Designing a minibinder against ribosomal RNA small subunit methyltransferase E

The starting design, a 73-residue minibinder, lays a strand alongside one of the target's strands and rests a helix against a largely hydrophobic patch beside it. The target is ribosomal RNA small subunit methyltransferase E from an unclassified Psychrobacter, possibly just one domain of it. All structures and effects here come from computer prediction, not measurement.

Target sequence: MRRFFYAINNDNIDAMPLPKLGDLPLGSHVELPDSIVHHWCRVLRANIGDQGILFDGFGGEYKVELKAISKKNATATLLTHLKDDRTAPIISKIGLVMSRGERMDYAVQKATELGVTAIQLLSSHHGEVNLKPAQIEKKLAHWQQVAIAACEQCGLNRPPSDTCPTIYQ

Starting design: MERAFFLVKPYSLSKKNFEKLLKKAKEIAKKEAKSEEDYDILLVLAFLKLIKKFGYSPYPIPESEVDEFLKEN

In silico complex, binder last:
């Protein structure tokens, strides 16, 4: 079964926030975020009755079944809550000095696969990276998406939190 | 000061075992690294793998178990 991260914050700023999956009774119909509709229903061409996994990062994962598919929207039925997070039994936090390009993507991906709880990004006075606040936000969003994609592939249900850069001396 | 580090020691690892595993991770990273930046990332990843192997136990890990592993690897 394919695994999709259920982002509570919808890409459409006009839409209401989606509820945490754990706040809904089993058997509920849930509206799928645009990213899942595009990926699962359009790219993967899933049909009504097909099953998948949703996880929202707040505990475990949910087996779901596609209920309705329209041009822009899709809904799924919550079938089962699998409570195992498959996370490491310890809290682990690592610091990574920001570097350019694919090296950081690789580091974030592999640390996520190894089950790290949090990644503290670091910048150095002597580092090559001197970023404006807007550029920092863009990089954090990108690396969060790298961590989410790693969880979707490797089966972990809690992406690590990436935290704002701290200057490292 | 190290550019990459593990902020919380697992309770299943004694300080001695933790330091042995860190030393091993440094050896792995030094052997494989092509640059100082490469070394930092390889160190973190090698150490996380060793922590996953030993530090996820619900019980303290005997020094003999770590010592036996290090002789073979």
């Amino acid at each position: 079964m394919r695994r999709f991260f259920y982002a509570i914050n919808n890409d459409n700023i006009d839409a209401m926030p989606l509820p945490k999956l754990g706040d809904l009774p089993l058997g509920s119909h849930v509206e799928l975020p645009d990213s899942i509709v595009h990926h699962w229903c359009r790219v993967l061409r899933a049909n009504i009755g097909d099953q998948g996994i949703l996880f929202d990062g707040f505990g475990g994962e949910y087996k779901v079944e596609l209920k309705a598919i329209s041009k822009k929207n899709a809904t799924a039925t919550l079938l089962t809550h699998l409570k195992d997070d498959r996370t490491a039994p310890i809290i682990s936090k690592i610091g990574l000095v920001m570097s350019r390009g694919e090296r950081m993507d690789y580091a974030v991906q592999k640390a996520t696969e190894l089950g790290v709880t949090a990644i503290q990004l670091l910048s150095s006075h002597h580092g090559e990276v001197n970023l404006k606040p807007a550029q920092i936000e863009k990089k954090l969003a990108h690396w969060q998406q790298v961590a989410i994609a790693a969880c979707e592939q490797c089966g972990l249900n809690r992406p690590p939190s990436d935290t704002c850069p701290t200057i490292y001396q | 000061m190290e550019r990459a580090f593990f902020l919380v020691k697992p309770y299943s690892l004694s300080k001695k075992n933790f330091e042995k595993l860190l030393k091993k991770a440094k050896e792995i990273a030094k052997k494989e690294a092509k640059s100082e930046e490469d070394y930092d990332i390889l160190l973190v990843l090698a150490f996380l793998k060793l922590i996953k192997k030993f530090g996820y136990s619900p019980y303290p890990i005997p020094e003999s178990e770590v010592d036996e592993f290090l002789k073979e690897n």

On the binder's strand, F5 and L7 form backbone hydrogen bonds with the target's G95 and K93. Its second helix presents I41, V44, L45 and L48, and Y56 in the following loop lies against the target's A88, P89 and I90. Every residue named below with a number above 73 belongs to the target. Each trial modifies the incumbent, the best design so far, and is compared with it.

Would you agree that V44E, in the binder's second helix, makes a better binder? You should disagree: predicted binding is far worse. The valine nestles against the target's I94 and L96, whereas the variant cannot be placed with confidence. Burying a charged carboxylate against these hydrocarbon side chains probably costs too much.

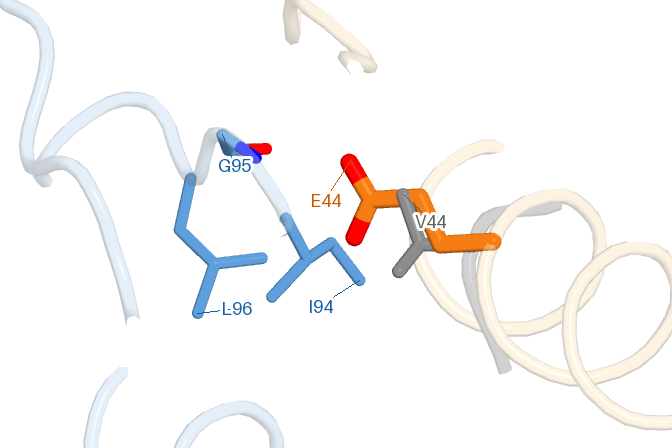
V44E near the target's I94, G95 and L96, with the old side chain gray, the new one orange and target residues blue. Dashes in these pictures mark polar contacts in a single prediction; the text goes by what most predictions agree on, which may be fewer bonds.

Is it true that F5V in the strand and L45V in the helix together favor binding? No, they are predicted to disfavor it. F5 pairs with the target's G95, and L45 reaches Y106, K110 and A111 on a target helix. With both shortened, no reliable pose emerges. Lost hydrophobic bulk is a plausible cause, though the substitutions cannot be judged separately.

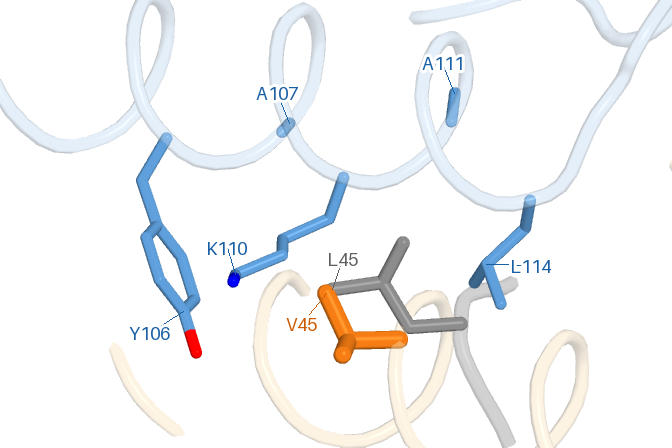
L45V beside the target's Y106, A107, K110, A111 and L114.

What outcome would you expect from I41L, also in the helix? Binding is likely impaired. The isoleucine lies against the target's R103 and A107, and the leucine variant's placement is uncertain. These side chains are the same size but branch at different points, which suggests that shape matters here as well as hydrophobicity.

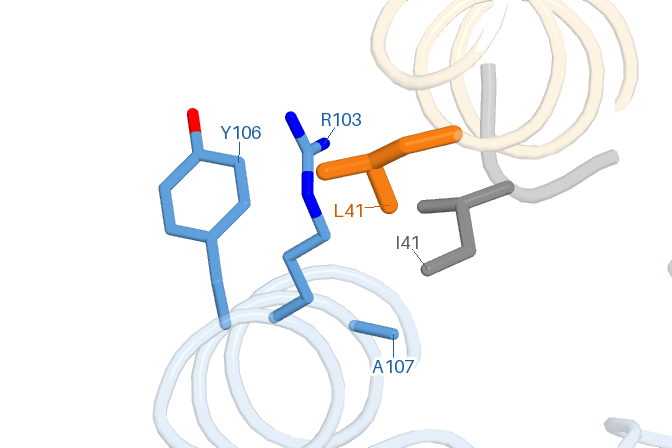
I41L with the target's R103, Y106 and A107.

Which way does binding move with K9N, in the loop after the binder's strand? Sharply upward, in the prediction. The lysine has no stable contact, whereas the asparagine's backbone hydrogen-bonds to that of the target's I91, extending the pairing. The binder's F5 also settles against I94, G95 and Q120, while Y56 gives up I90 and its hydrogen bond to L114. Asparagine may suit the backbone shape this loop needs. The K9N design becomes the incumbent.

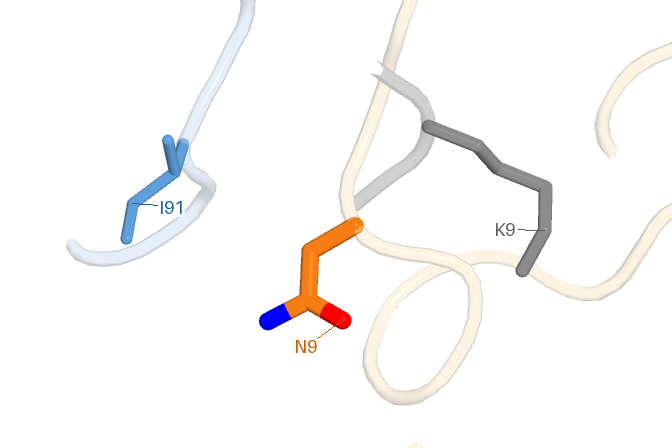
K9N near the target's I91, with the old binder overlaid on the new pose.

Do N9V, D38E and Y56F together make a better binder? They do not; modelled binding is far worse. In the incumbent, N9 bonds to the target's I91, D38 in the helix forms a salt bridge with R103, and Y56 touches P89. The variant has no dependable pose, so this trial cannot show which interaction suffers.

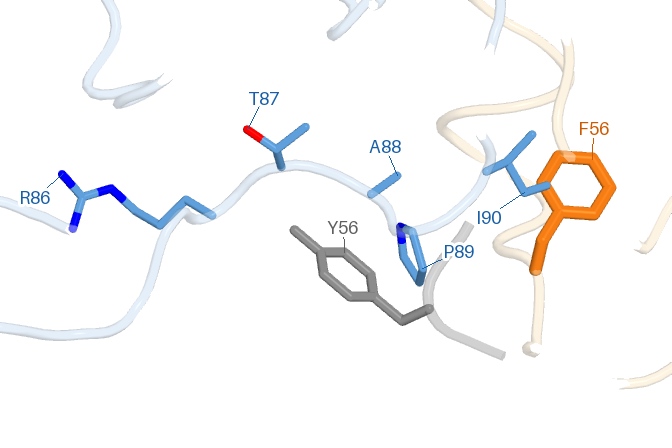
Y56F beside target residues R86 to I90, with the variant overlaid on the earlier design's pose.

Would A4V in the strand, K49E in the helix and G55Q in the following loop favor binding? Yes, the prediction improves. Position 4 still only grazes the target's G95 and L96, and position 49 still rests on L114 despite its reversed charge. Glutamine at 55, however, packs against P89, which glycine hardly reaches, and the binder's Y59 gains P89 and I90. Better coverage of this target loop may explain the gain, although no substitution is isolated here. All three carry forward.

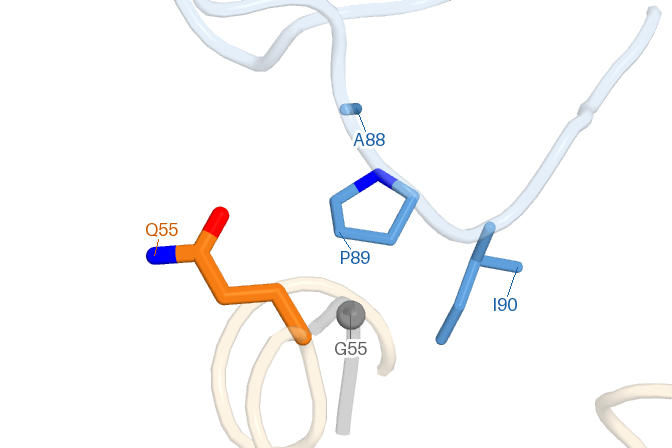
G55Q with the target's A88, P89 and I90.

How should N9F, L45I and Q55L fare together? Binding is likely much impaired, and the pose becomes uncertain. The original residues engage the target's I91, its helix around K110, and P89, respectively. Two polar loop residues turn hydrophobic while a helix residue changes its branching, and any of these could be responsible.

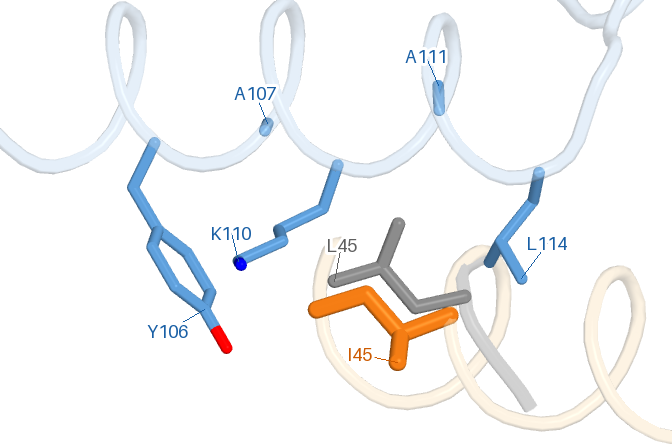
L45I near the target's Y106, A107, K110, A111 and L114, with the variant overlaid on the earlier design's pose.

Where does binding go with N9V alone? Steeply downward, by prediction. The incumbent's backbone bond to the target's I91 gives way to a complex that cannot be modelled confidently. Valine has the same backbone groups, but branching close to the backbone may restrict shapes that asparagine allows. This substitution could by itself account for the earlier loss with D38E and Y56F.

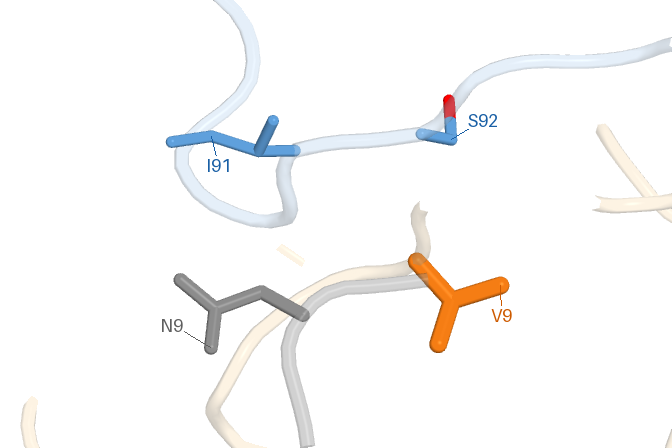
N9V near the target's I91 and S92, with the variant overlaid on the earlier design's pose.

Would you agree that F5W and L7E, both in the strand, make a better binder? You should: it is predicted to bind better. Tryptophan keeps phenylalanine's packing on the target's K93, I94, G95 and Q120, though not L122. Glutamate loses leucine's packing on K93, both backbone bonds persist, and the binder's S12 gains I90. A broader ring or a negative charge near K93 might help, but no salt bridge to it appears, and the contacts do not settle the cause. Both substitutions join the incumbent.

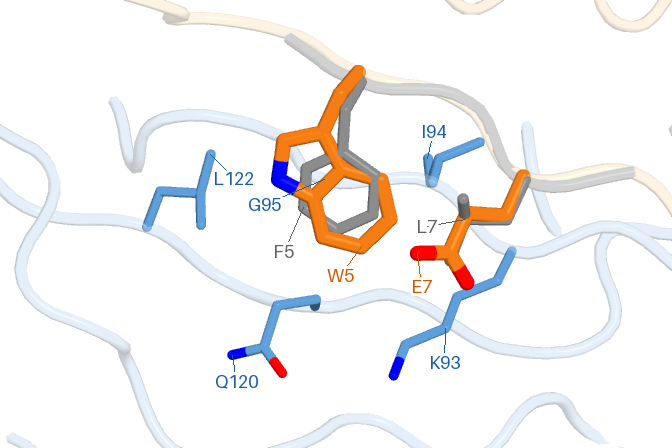
F5W and L7E with the target's K93, I94, G95, Q120 and L122.

Is it true that M1L, W5Q and I41M favor binding? No, computed binding worsens. At the binder's tip, leucine still touches the target's Y168 but loses methionine's hydrogen bond to it and contact with Q169. Glutamine at 5 keeps the backbone bond to G95 but trades the ring's broad packing for L122. Methionine at 41 preserves isoleucine's contacts. The losses at 1 and 5 are the more obvious suspects, though neither is tested alone.

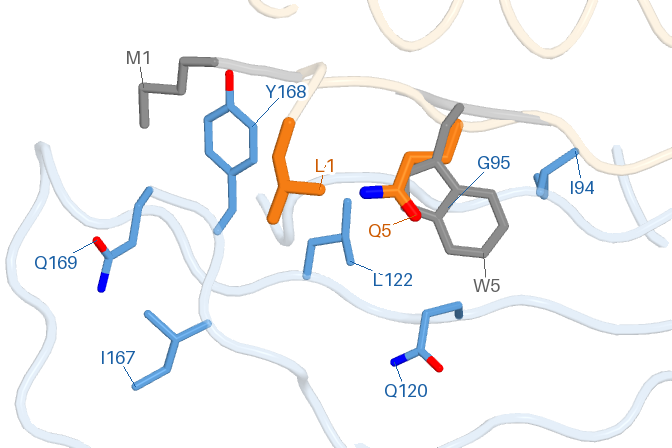
W5Q and M1L with the target's I94, G95, Q120, L122, I167, Y168 and Q169.

What would you expect from V4N in the strand and K52W in the helix? Binding is likely far weaker. Both original residues merely brush the target, whereas asparagine hydrogen-bonds to the backbone of V97 and tryptophan packs against E113 and L114. But the pose shifts: the binder's E7 gains bonds to S92, M1 loses its packing on Y168 and Q169, and R3 loses its backbone bond to V97. The new contacts seem to come at the expense of the existing fit.

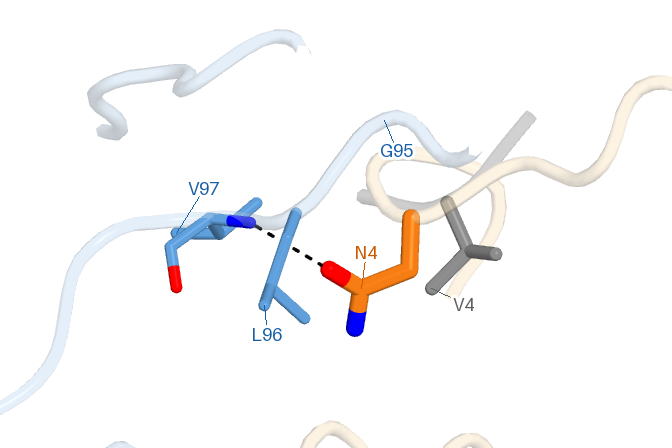
V4N near the target's G95, L96 and V97.

Which direction does binding take with E7A, N9R and, at the helix's end, F54K? Far downward, in the prediction. Positions 7 and 9 keep their backbone bonds to the target's K93 and I91, and arginine adds packing on I91. Position 54 loses its faint touch on I90, and the binder's Y59 leaves P89 and I90, although V8, I61 and F69 find contacts nearby. Backbone pairing appears insufficient on its own; the disturbed loop packing or added positive charge may be the cost.

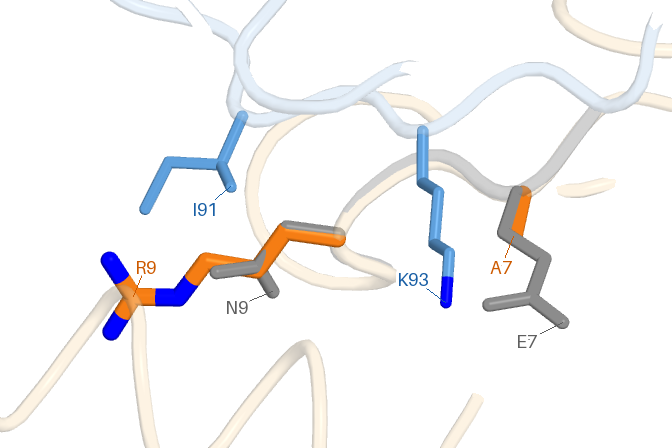
E7A and N9R with the target's I91 and K93.

Do E2K, near the binder's tip, and E7R make a better binder? No, predicted binding is about equal, and the incumbent stays. Position 2 still just skims the target's L122 and Y168, and position 7 keeps its backbone bond to K93. The salt bridge with R103 passes from the binder's D38 to E37. Tolerating both reversals suggests that charge matters little at these positions.

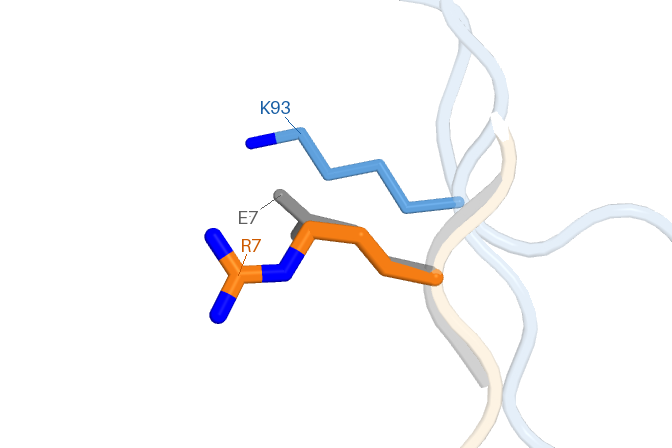
E7R beside the target's K93.

Would Q55G, restoring the original glycine, favor binding? No, it is predicted to disfavor it strongly. Glutamine's packing on the target's P89 is replaced by a glancing contact with I90, and the pose shifts. The binder's E7 gains bonds to S92, but N9 loses its bond to I91, I41 leaves A107 and V44 leaves I94. This lone substitution suggests that Q55 helps seat the whole binder.

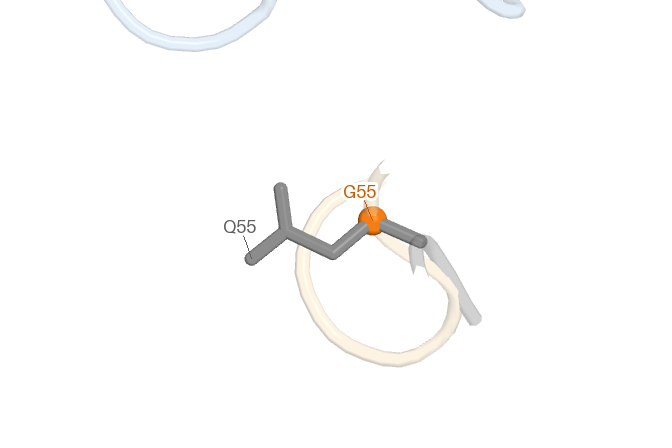
Q55G, with the old binder overlaid on the new pose and no target residue close enough to draw.

What is the expected outcome of F54V, Q55Y and Y59L together? Binding is likely impaired. Valine loses phenylalanine's light touch on the target's I90, tyrosine at 55 meets I90 in place of P89, and leucine at 59 keeps neither of tyrosine's contacts with P89 and I90. Uncovering P89 is a plausible cause, though the three effects cannot be separated.

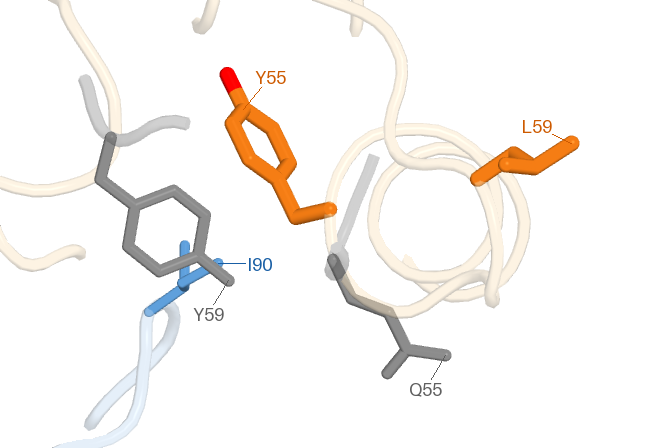
Q55Y and Y59L near the target's I90, with the old binder overlaid on the new pose.

The best design overall carries A4V, F5W, L7E, K9N, K49E and G55Q. Its interface is modelled confidently, and it is predicted to bind far better than the start.

Final design: MERVWFEVNPYSLSKKNFEKLLKKAKEIAKKEAKSEEDYDILLVLAFLELIKKFQYSPYPIPESEVDEFLKEN

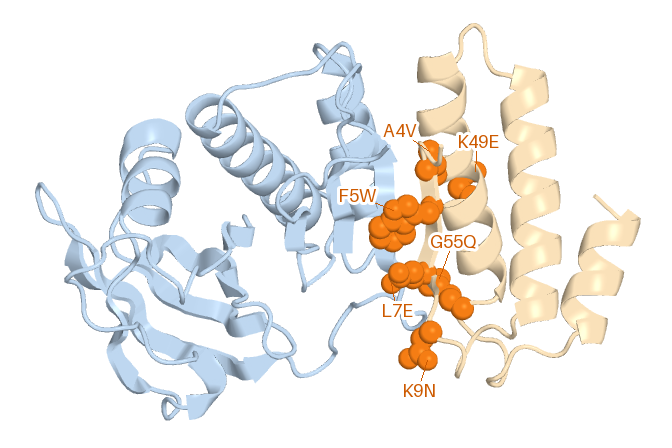
The final complex, with the target pale blue, the binder pale orange and side chains that differ from the start as orange spheres.

The predictions favor a binder whose backbone pairs with the target's V97, G95, K93 and I91 through positions 3, 5, 7 and 9. The best designs have an aromatic ring at 5 and asparagine at 9, while 2 and 7 seem tolerant of either charge. The helix needs well-fitted hydrophobic side chains: I41 against the target's R103, Y106 and A107, V44 against I94, and L45 and L48 around A111, with an acidic residue near R103. The favored interface is anchored at its edges by M1 on the target's Y168 and by Q55 and Y59 on P89.

The predictions argue most directly against glutamate at 44, leucine at 41, valine at 9 and glycine at 55, and they warn against adding contacts that pull the binder out of its pose.